A tryptophan on a loop of the target, a carbohydrate-binding protein from Algoriphagus aquimarinus, offers an antibody Fv a broad aromatic surface to grip.

Target: MPAIKTTSQLKLRNTTVSAYSADGLEGAARANPVDEHYVQFTASGSYLLFRDIDLNQIKKITLSIMPGNTVGKLQVRAGSPDGKLLAESGMLTKDSRPASGAQEGWFDASFTIPATDYFGDLYFVYVTDEAITIWSTFNLNTLNFEK

Starting Fv: VH: QVQLQESGPGLVAPSQSLSITCTVSGFDLLGANINWVRQPPGKGLEWLGMILVLDITDYNSALKSRLSISKDNSKSQVFLKMNSLHTDDTARYYCARLDQPPLDYWGQGTTVTVSS VL: DIVLTQSPASLSASVGETVTITCRASGNVRDDLAWYQQKQGKSPQLLVYYADRLLDGVPSRFSGSGSGTQYSLKINSLQPDDFGSYYCQHFRTSSTFGGGTKLEIK

A model of the two together, with the target as the first chain:
Amino acid sequence: MPAIKTTSQLKLRNTTVSAYSADGLEGAARANPVDEHYVQFTASGSYLLFRDIDLNQIKKITLSIMPGNTVGKLQVRAGSPDGKLLAESGMLTKDSRPASGAQEGWFDASFTIPATDYFGDLYFVYVTDEAITIWSTFNLNTLNFEK
Amino acid sequence: QVQLQESGPGLVAPSQSLSITCTVSGFDLLGANINWVRQPPGKGLEWLGMILVLDITDYNSALKSRLSISKDNSKSQVFLKMNSLHTDDTARYYCARLDQPPLDYWGQGTTVTVSS
Amino acid sequence: DIVLTQSPASLSASVGETVTITCRASGNVRDDLAWYQQKQGKSPQLLVYYADRLLDGVPSRFSGSGSGTQYSLKINSLQPDDFGSYYCQHFRTSSTFGGGTKLEIK
């Protein structure tokens, strides 16, 4: 009886996951500037790890982002940071922000996941072809796994 | 309430080193990008450098050999050090959080005079 | 490495006039450009970010425009409170300020 994994599966299917709560980070750091919890990515190949994620019936991921002046994508990879590519976001830039309303802070960017039964460790890997300057960070607040 | 406050020596002799402390409140320094900017009397703004997440730093290329920026997240403090001072380094020194526009939080600045 | 050339260095104008200040970058800054106002004895204050986005609370007579290497700040219907210095700043590969524009009201 996998009691621990059963709890994680139910939570993932029905909830938003905080990037701050990732089980591992490389080239990325937790940030908490004003009672907000998010992660800053600083280089191509930076990643988050979430253990024991069940992607069955998940069709879409919605990211809450503040990309600043960065230009890049998030890849969803199985089992390792260079593992099988399960999905990839569109380009994540400040130009993806909706034009209406007050336009400071976080905004949503979504992408589809091809159907999969994958259950295991997930790596969210930031990739960009631009020279990453130390001036720029890609910021991620939450990931919402949607059926 | 976000605040930044600079604390510096006021008067410093040429060839010595300058140390300025920026104390922040109202936000967690860990994820913040803190910039240093100076303004000589009667002149324009000059960007000195910044410190980012993971203690990554960048500096004004003309001043890079003399500058060091560091921080202590647990004390909410950012430090500017400048070596080999000249009288031309006389200026008002600001720390500011200028990351992720429209963030625009400045300290009041502290005046440093480099004189014999 | 990107240099911002701001012009004019100074100008005088009357209340009610419209003025334009320019900022030219030596390389493409992709709209990562801000405009600041500085009143004498005060810290700079942000007016415009991302080239054309007006900060909440800034009067609508201020507007930013431009792209690539050419940017402008326009002030319509100058008021007495608008005198002071204006600076552009970029955040593309590093950061620099323009040399500034001193605006004097006649």

Numbering runs sequentially along each chain. That tryptophan, Trp135, initially meets heavy-chain Asn35, Trp47 and Met50 and light-chain Phe91 and Ser95. All structures and binding changes here come from computation, not laboratory measurement. Each mutant is built on the reference, the best design so far, and compared with it.

## Mutant 1

Heavy-chain N35F with light-chain S95H is predicted to bind more weakly. Both original residues lie against target Trp135, and the mutant cannot be placed reliably. The larger rings may crowd the tryptophan.

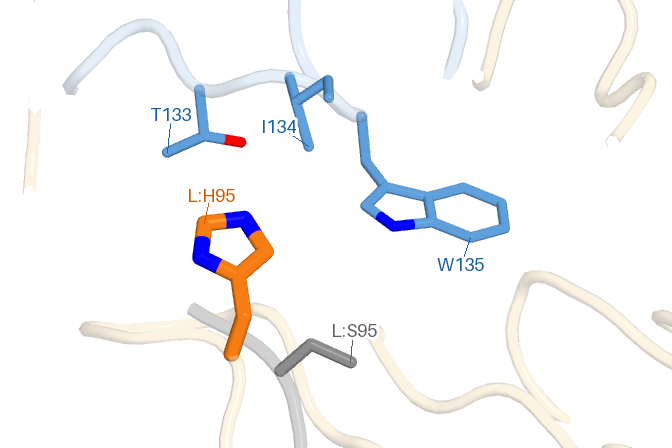
Light-chain S95H near target Thr133, Ile134 and Trp135, with the old side chain gray, the new orange and the target's residues blue. Each close-up shows one of several predicted models, with close polar atoms joined by dashes; the text goes by what most predictions agree on, which may be fewer bonds.

## Mutant 2

With heavy-chain D58N and light-chain S94R, predicted affinity falls sharply. Asp58 rests on target Ile134, while Ser94 grazes Trp135. The new contacts are uncertain, but losing a negative charge and adding a bulky positive one may disturb this nonpolar patch.

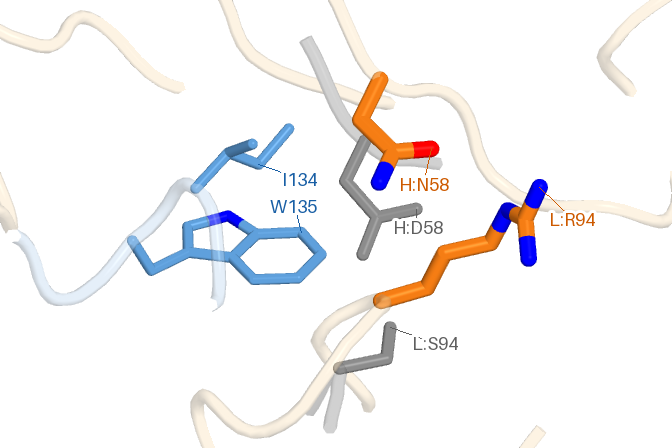
Heavy-chain D58N and light-chain S94R beside target Ile134 and Trp135.

## Mutant 3

Heavy-chain G26S/L52N lowers predicted affinity. Gly26 brushes target Pro33 and Leu52 leans on Ile134, whereas neither new residue keeps a consistent contact. Heavy-chain Ile56 also leaves target Thr42, so reduced packing is a plausible cause.

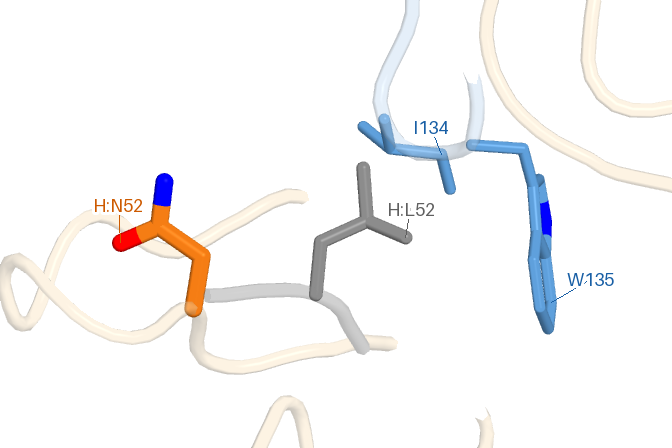
Heavy-chain L52N near target Ile134 and Trp135.

## Mutant 4

Heavy-chain Q100P plus light-chain F91L is predicted to bind much more weakly. Gln100 skims target Met66, Gly68, Thr137 and Asn139, and Phe91 contacts Trp135. No dependable pose emerges. Proline may distort CDR-H3, though this pair cannot separate the two effects.

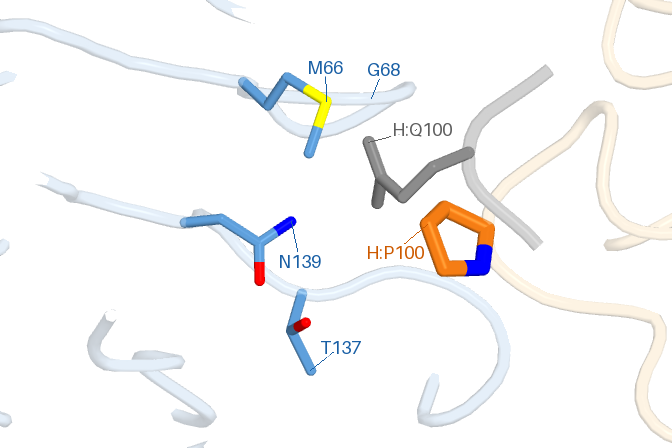
Heavy-chain Q100P with target Met66, Gly68, Thr137 and Asn139.

## Mutant 5

Predicted affinity drops steeply for heavy-chain D28S/G31P/V53G/Q100P. Val53 sits against target Ala29, while the other original residues make only glancing contacts. The mutant's placement is unresolved. Adding prolines and exchanging glycines alters backbone flexibility, which could reshape all three heavy-chain loops.

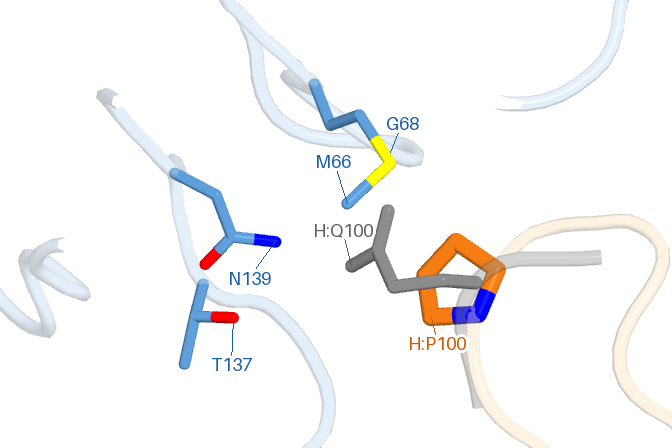
Heavy-chain Q100P, overlaid on the earlier pose, with target Met66, Gly68, Thr137 and Asn139.

## Mutant 6

Heavy-chain D28S/I56S with light-chain Y50E/S94R is predicted to bind far more weakly. Ile56 contacts target Thr42, and Tyr50 just reaches Gly68. Both give up nonpolar surface, which may matter, but without a trustworthy pose no single replacement can be blamed.

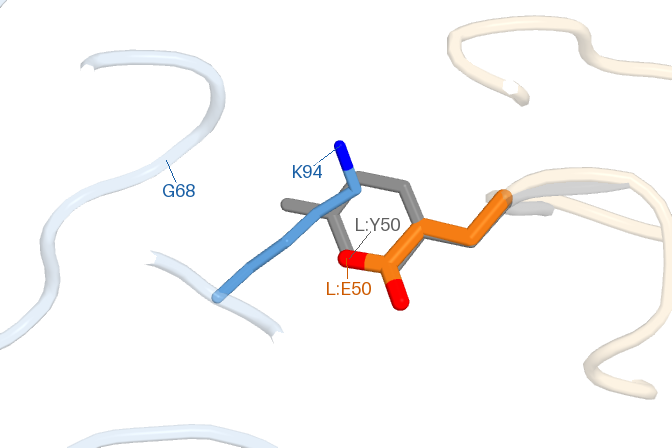
Light-chain Y50E, overlaid on the earlier pose, with target Gly68 and Lys94.

## Mutant 7

Heavy-chain L54I/R97I brings a large fall in predicted affinity. Leu54 lies over target Gly27 and Ala29, while Arg97 only grazes Pro33. The new arrangement is uncertain. Isoleucine branches nearer the backbone and may fit less well, or losing arginine may unsettle the base of CDR-H3.

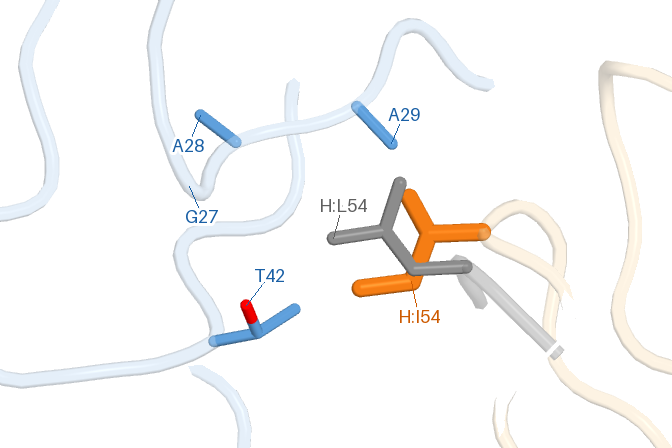
Heavy-chain L54I beside target Gly27, Ala28, Ala29 and Thr42.

## Mutant 8

The combination of heavy-chain M50L and light-chain R30K is predicted to bind more weakly. Met50 spans target Ile134 and Trp135, and Arg30 forms a salt bridge with Glu130. The mutant has no reliable placement. Both replacements keep their chemical class, suggesting that shape or reach matters at one position or both.

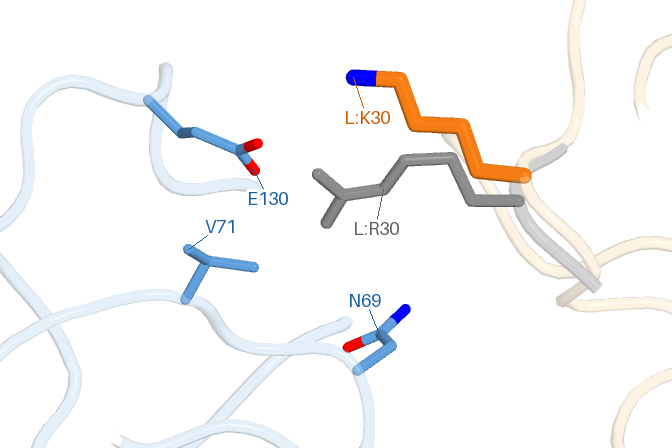
Light-chain R30K, overlaid on the earlier pose, with target Asn69, Val71 and Glu130.

## Mutant 9

Heavy-chain L52S with light-chain L55K/D56N/F91L is predicted to bind more tightly and becomes the reference. Asp56 sits near the like-charged target Glu104, whereas neutral Asn56 hydrogen-bonds to it through both side chain and backbone. Lys55 now brushes Glu104 too. Ser52 and Leu91 retain contact with target Ile134 and Trp135, respectively.

Elsewhere, heavy-chain Gln100 gains packing on target Met66 and a hydrogen bond to the Gly68 backbone, while light-chain Arg92 loses its salt bridge to Glu130. Relieving repulsion is an attractive explanation, although no replacement is isolated. F91L is tolerated here, which casts suspicion on the proline in mutant 4.

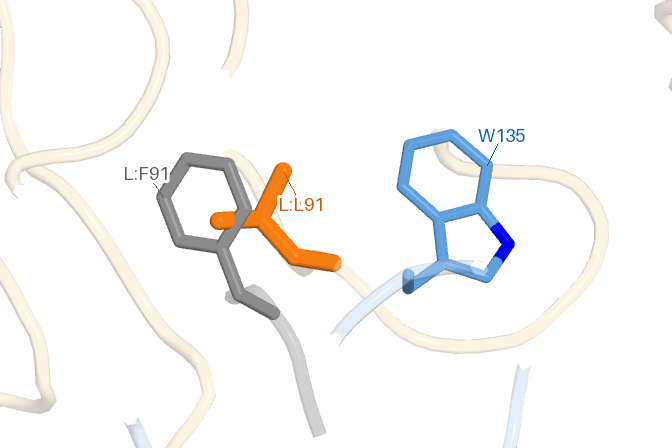
Light-chain F91L beside target Trp135.

## Mutant 10

For light-chain D32Y/S94T, predicted affinity falls a long way. Asp32 hydrogen-bonds to target Asn69, and Ser94 lightly touches Trp135. The new contacts cannot be assigned, but tyrosine may be too large to preserve the close polar pairing.

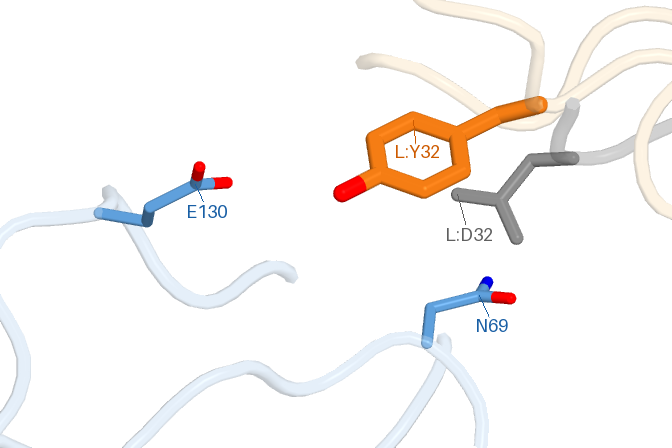
Light-chain D32Y near target Asn69 and Glu130.

## Mutant 11

Heavy-chain Q100P with light-chain S95L is predicted to bind much more weakly. In the reference, Gln100 hydrogen-bonds to the backbone of target Met66 and Gly68, and Ser95 adjoins Trp135. The mutant's pose is unclear, but proline cannot donate such bonds, and leucine may crowd the ring.

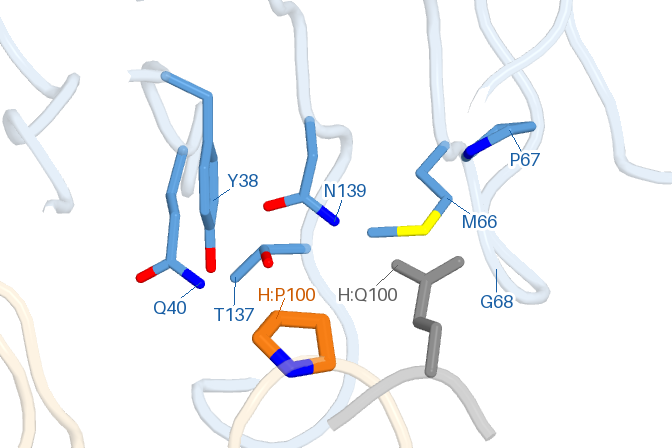
Heavy-chain Q100P among target Tyr38, Gln40, Met66, Pro67, Gly68, Thr137 and Asn139.

## Mutant 12

Heavy-chain L30S and light-chain D32P/Y50R/L91S together cut predicted affinity heavily. These light-chain positions hold target Asn69, the Gly68/Asn69/Lys94 surface and Trp135, respectively. No convincing pose results. Proline removes the aspartate's hydrogen bond, arginine might repel Lys94, and serine offers less surface to the tryptophan.

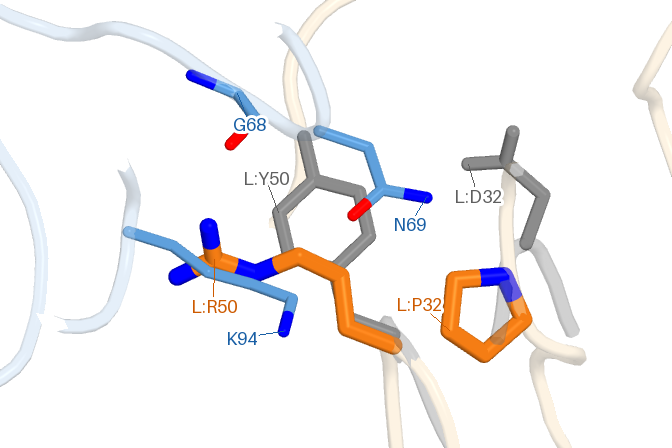
Light-chain Y50R/D32P, overlaid on the earlier pose, with target Gly68, Asn69 and Lys94.

## Mutant 13

With heavy-chain L98G and light-chain Y50W, predicted affinity rises, and both are carried into the new reference. Trp50 covers target Gly68, Asn69 and Lys94 as tyrosine does, perhaps more fully. Gly98 gives up leucine's contact with target Trp135, yet heavy-chain Asp58 gains a hydrogen bond to that residue, and light-chain Arg30 gains one to the target Asn69 backbone. The interface may be resettling, with either replacement responsible.

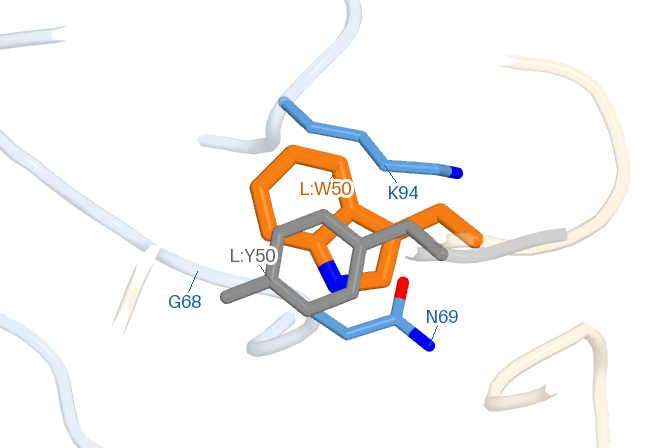
Light-chain Y50W against target Gly68, Asn69 and Lys94.

## Mutant 14

Heavy-chain S52T/P101Q is predicted to bind far more weakly. Thr52 makes fuller contact with target Ile134, and Gln101 hydrogen-bonds to Glu104 where proline simply rests against it. However, heavy-chain Asp58 loses its hydrogen bond to target Trp135, and Gln100 loses its bond to Met66 and its packing on Gly68. These losses may outweigh the gains, though the contacts do not clearly explain so large a fall.

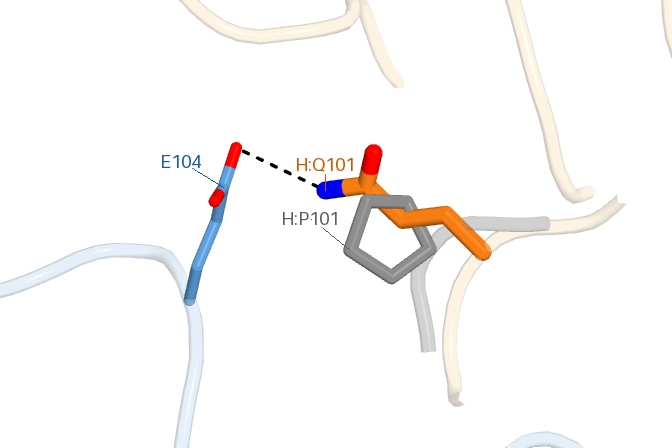
Heavy-chain P101Q beside target Glu104.

## What the target wants

The best design is mutant 13, carrying heavy-chain L52S/L98G and light-chain Y50W/L55K/D56N/F91L. It is predicted to bind far more tightly than the start, with moderate confidence in the modelled interface.

Final Fv: VH: QVQLQESGPGLVAPSQSLSITCTVSGFDLLGANINWVRQPPGKGLEWLGMISVLDITDYNSALKSRLSISKDNSKSQVFLKMNSLHTDDTARYYCARGDQPPLDYWGQGTTVTVSS VL: DIVLTQSPASLSASVGETVTITCRASGNVRDDLAWYQQKQGKSPQLLVYWADRLKNGVPSRFSGSGSGTQYSLKINSLQPDDFGSYYCQHLRTSSTFGGGTKLEIK

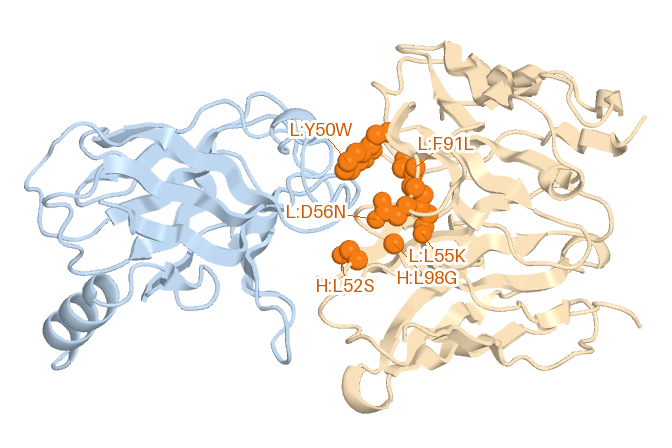
The final complex, with the target pale blue, the binder pale orange and side chains differing from the start as orange spheres.

The predictions favor nonpolar packing around target Ile134 and Trp135, supplied by heavy-chain Trp47, Met50 and Ile56 and light-chain Leu91, with a small serine at light-chain 95 and a hydrogen bond from heavy-chain Asp58. Along target Met66 to Asn69, they favor hydrogen-bonding partners, heavy-chain Gln100 and light-chain Asp32, beside an aromatic ring at light-chain 50. Target Glu130 pairs with light-chain Arg30, and Glu104 appears to prefer a neutral amide at light-chain 56.

They argue against proline at heavy-chain 100, extra bulk at light-chain 94 and 95, a charged side chain at light-chain 50, and an acid facing target Glu104. Because every mutant combines replacements, each of these preferences remains an inference.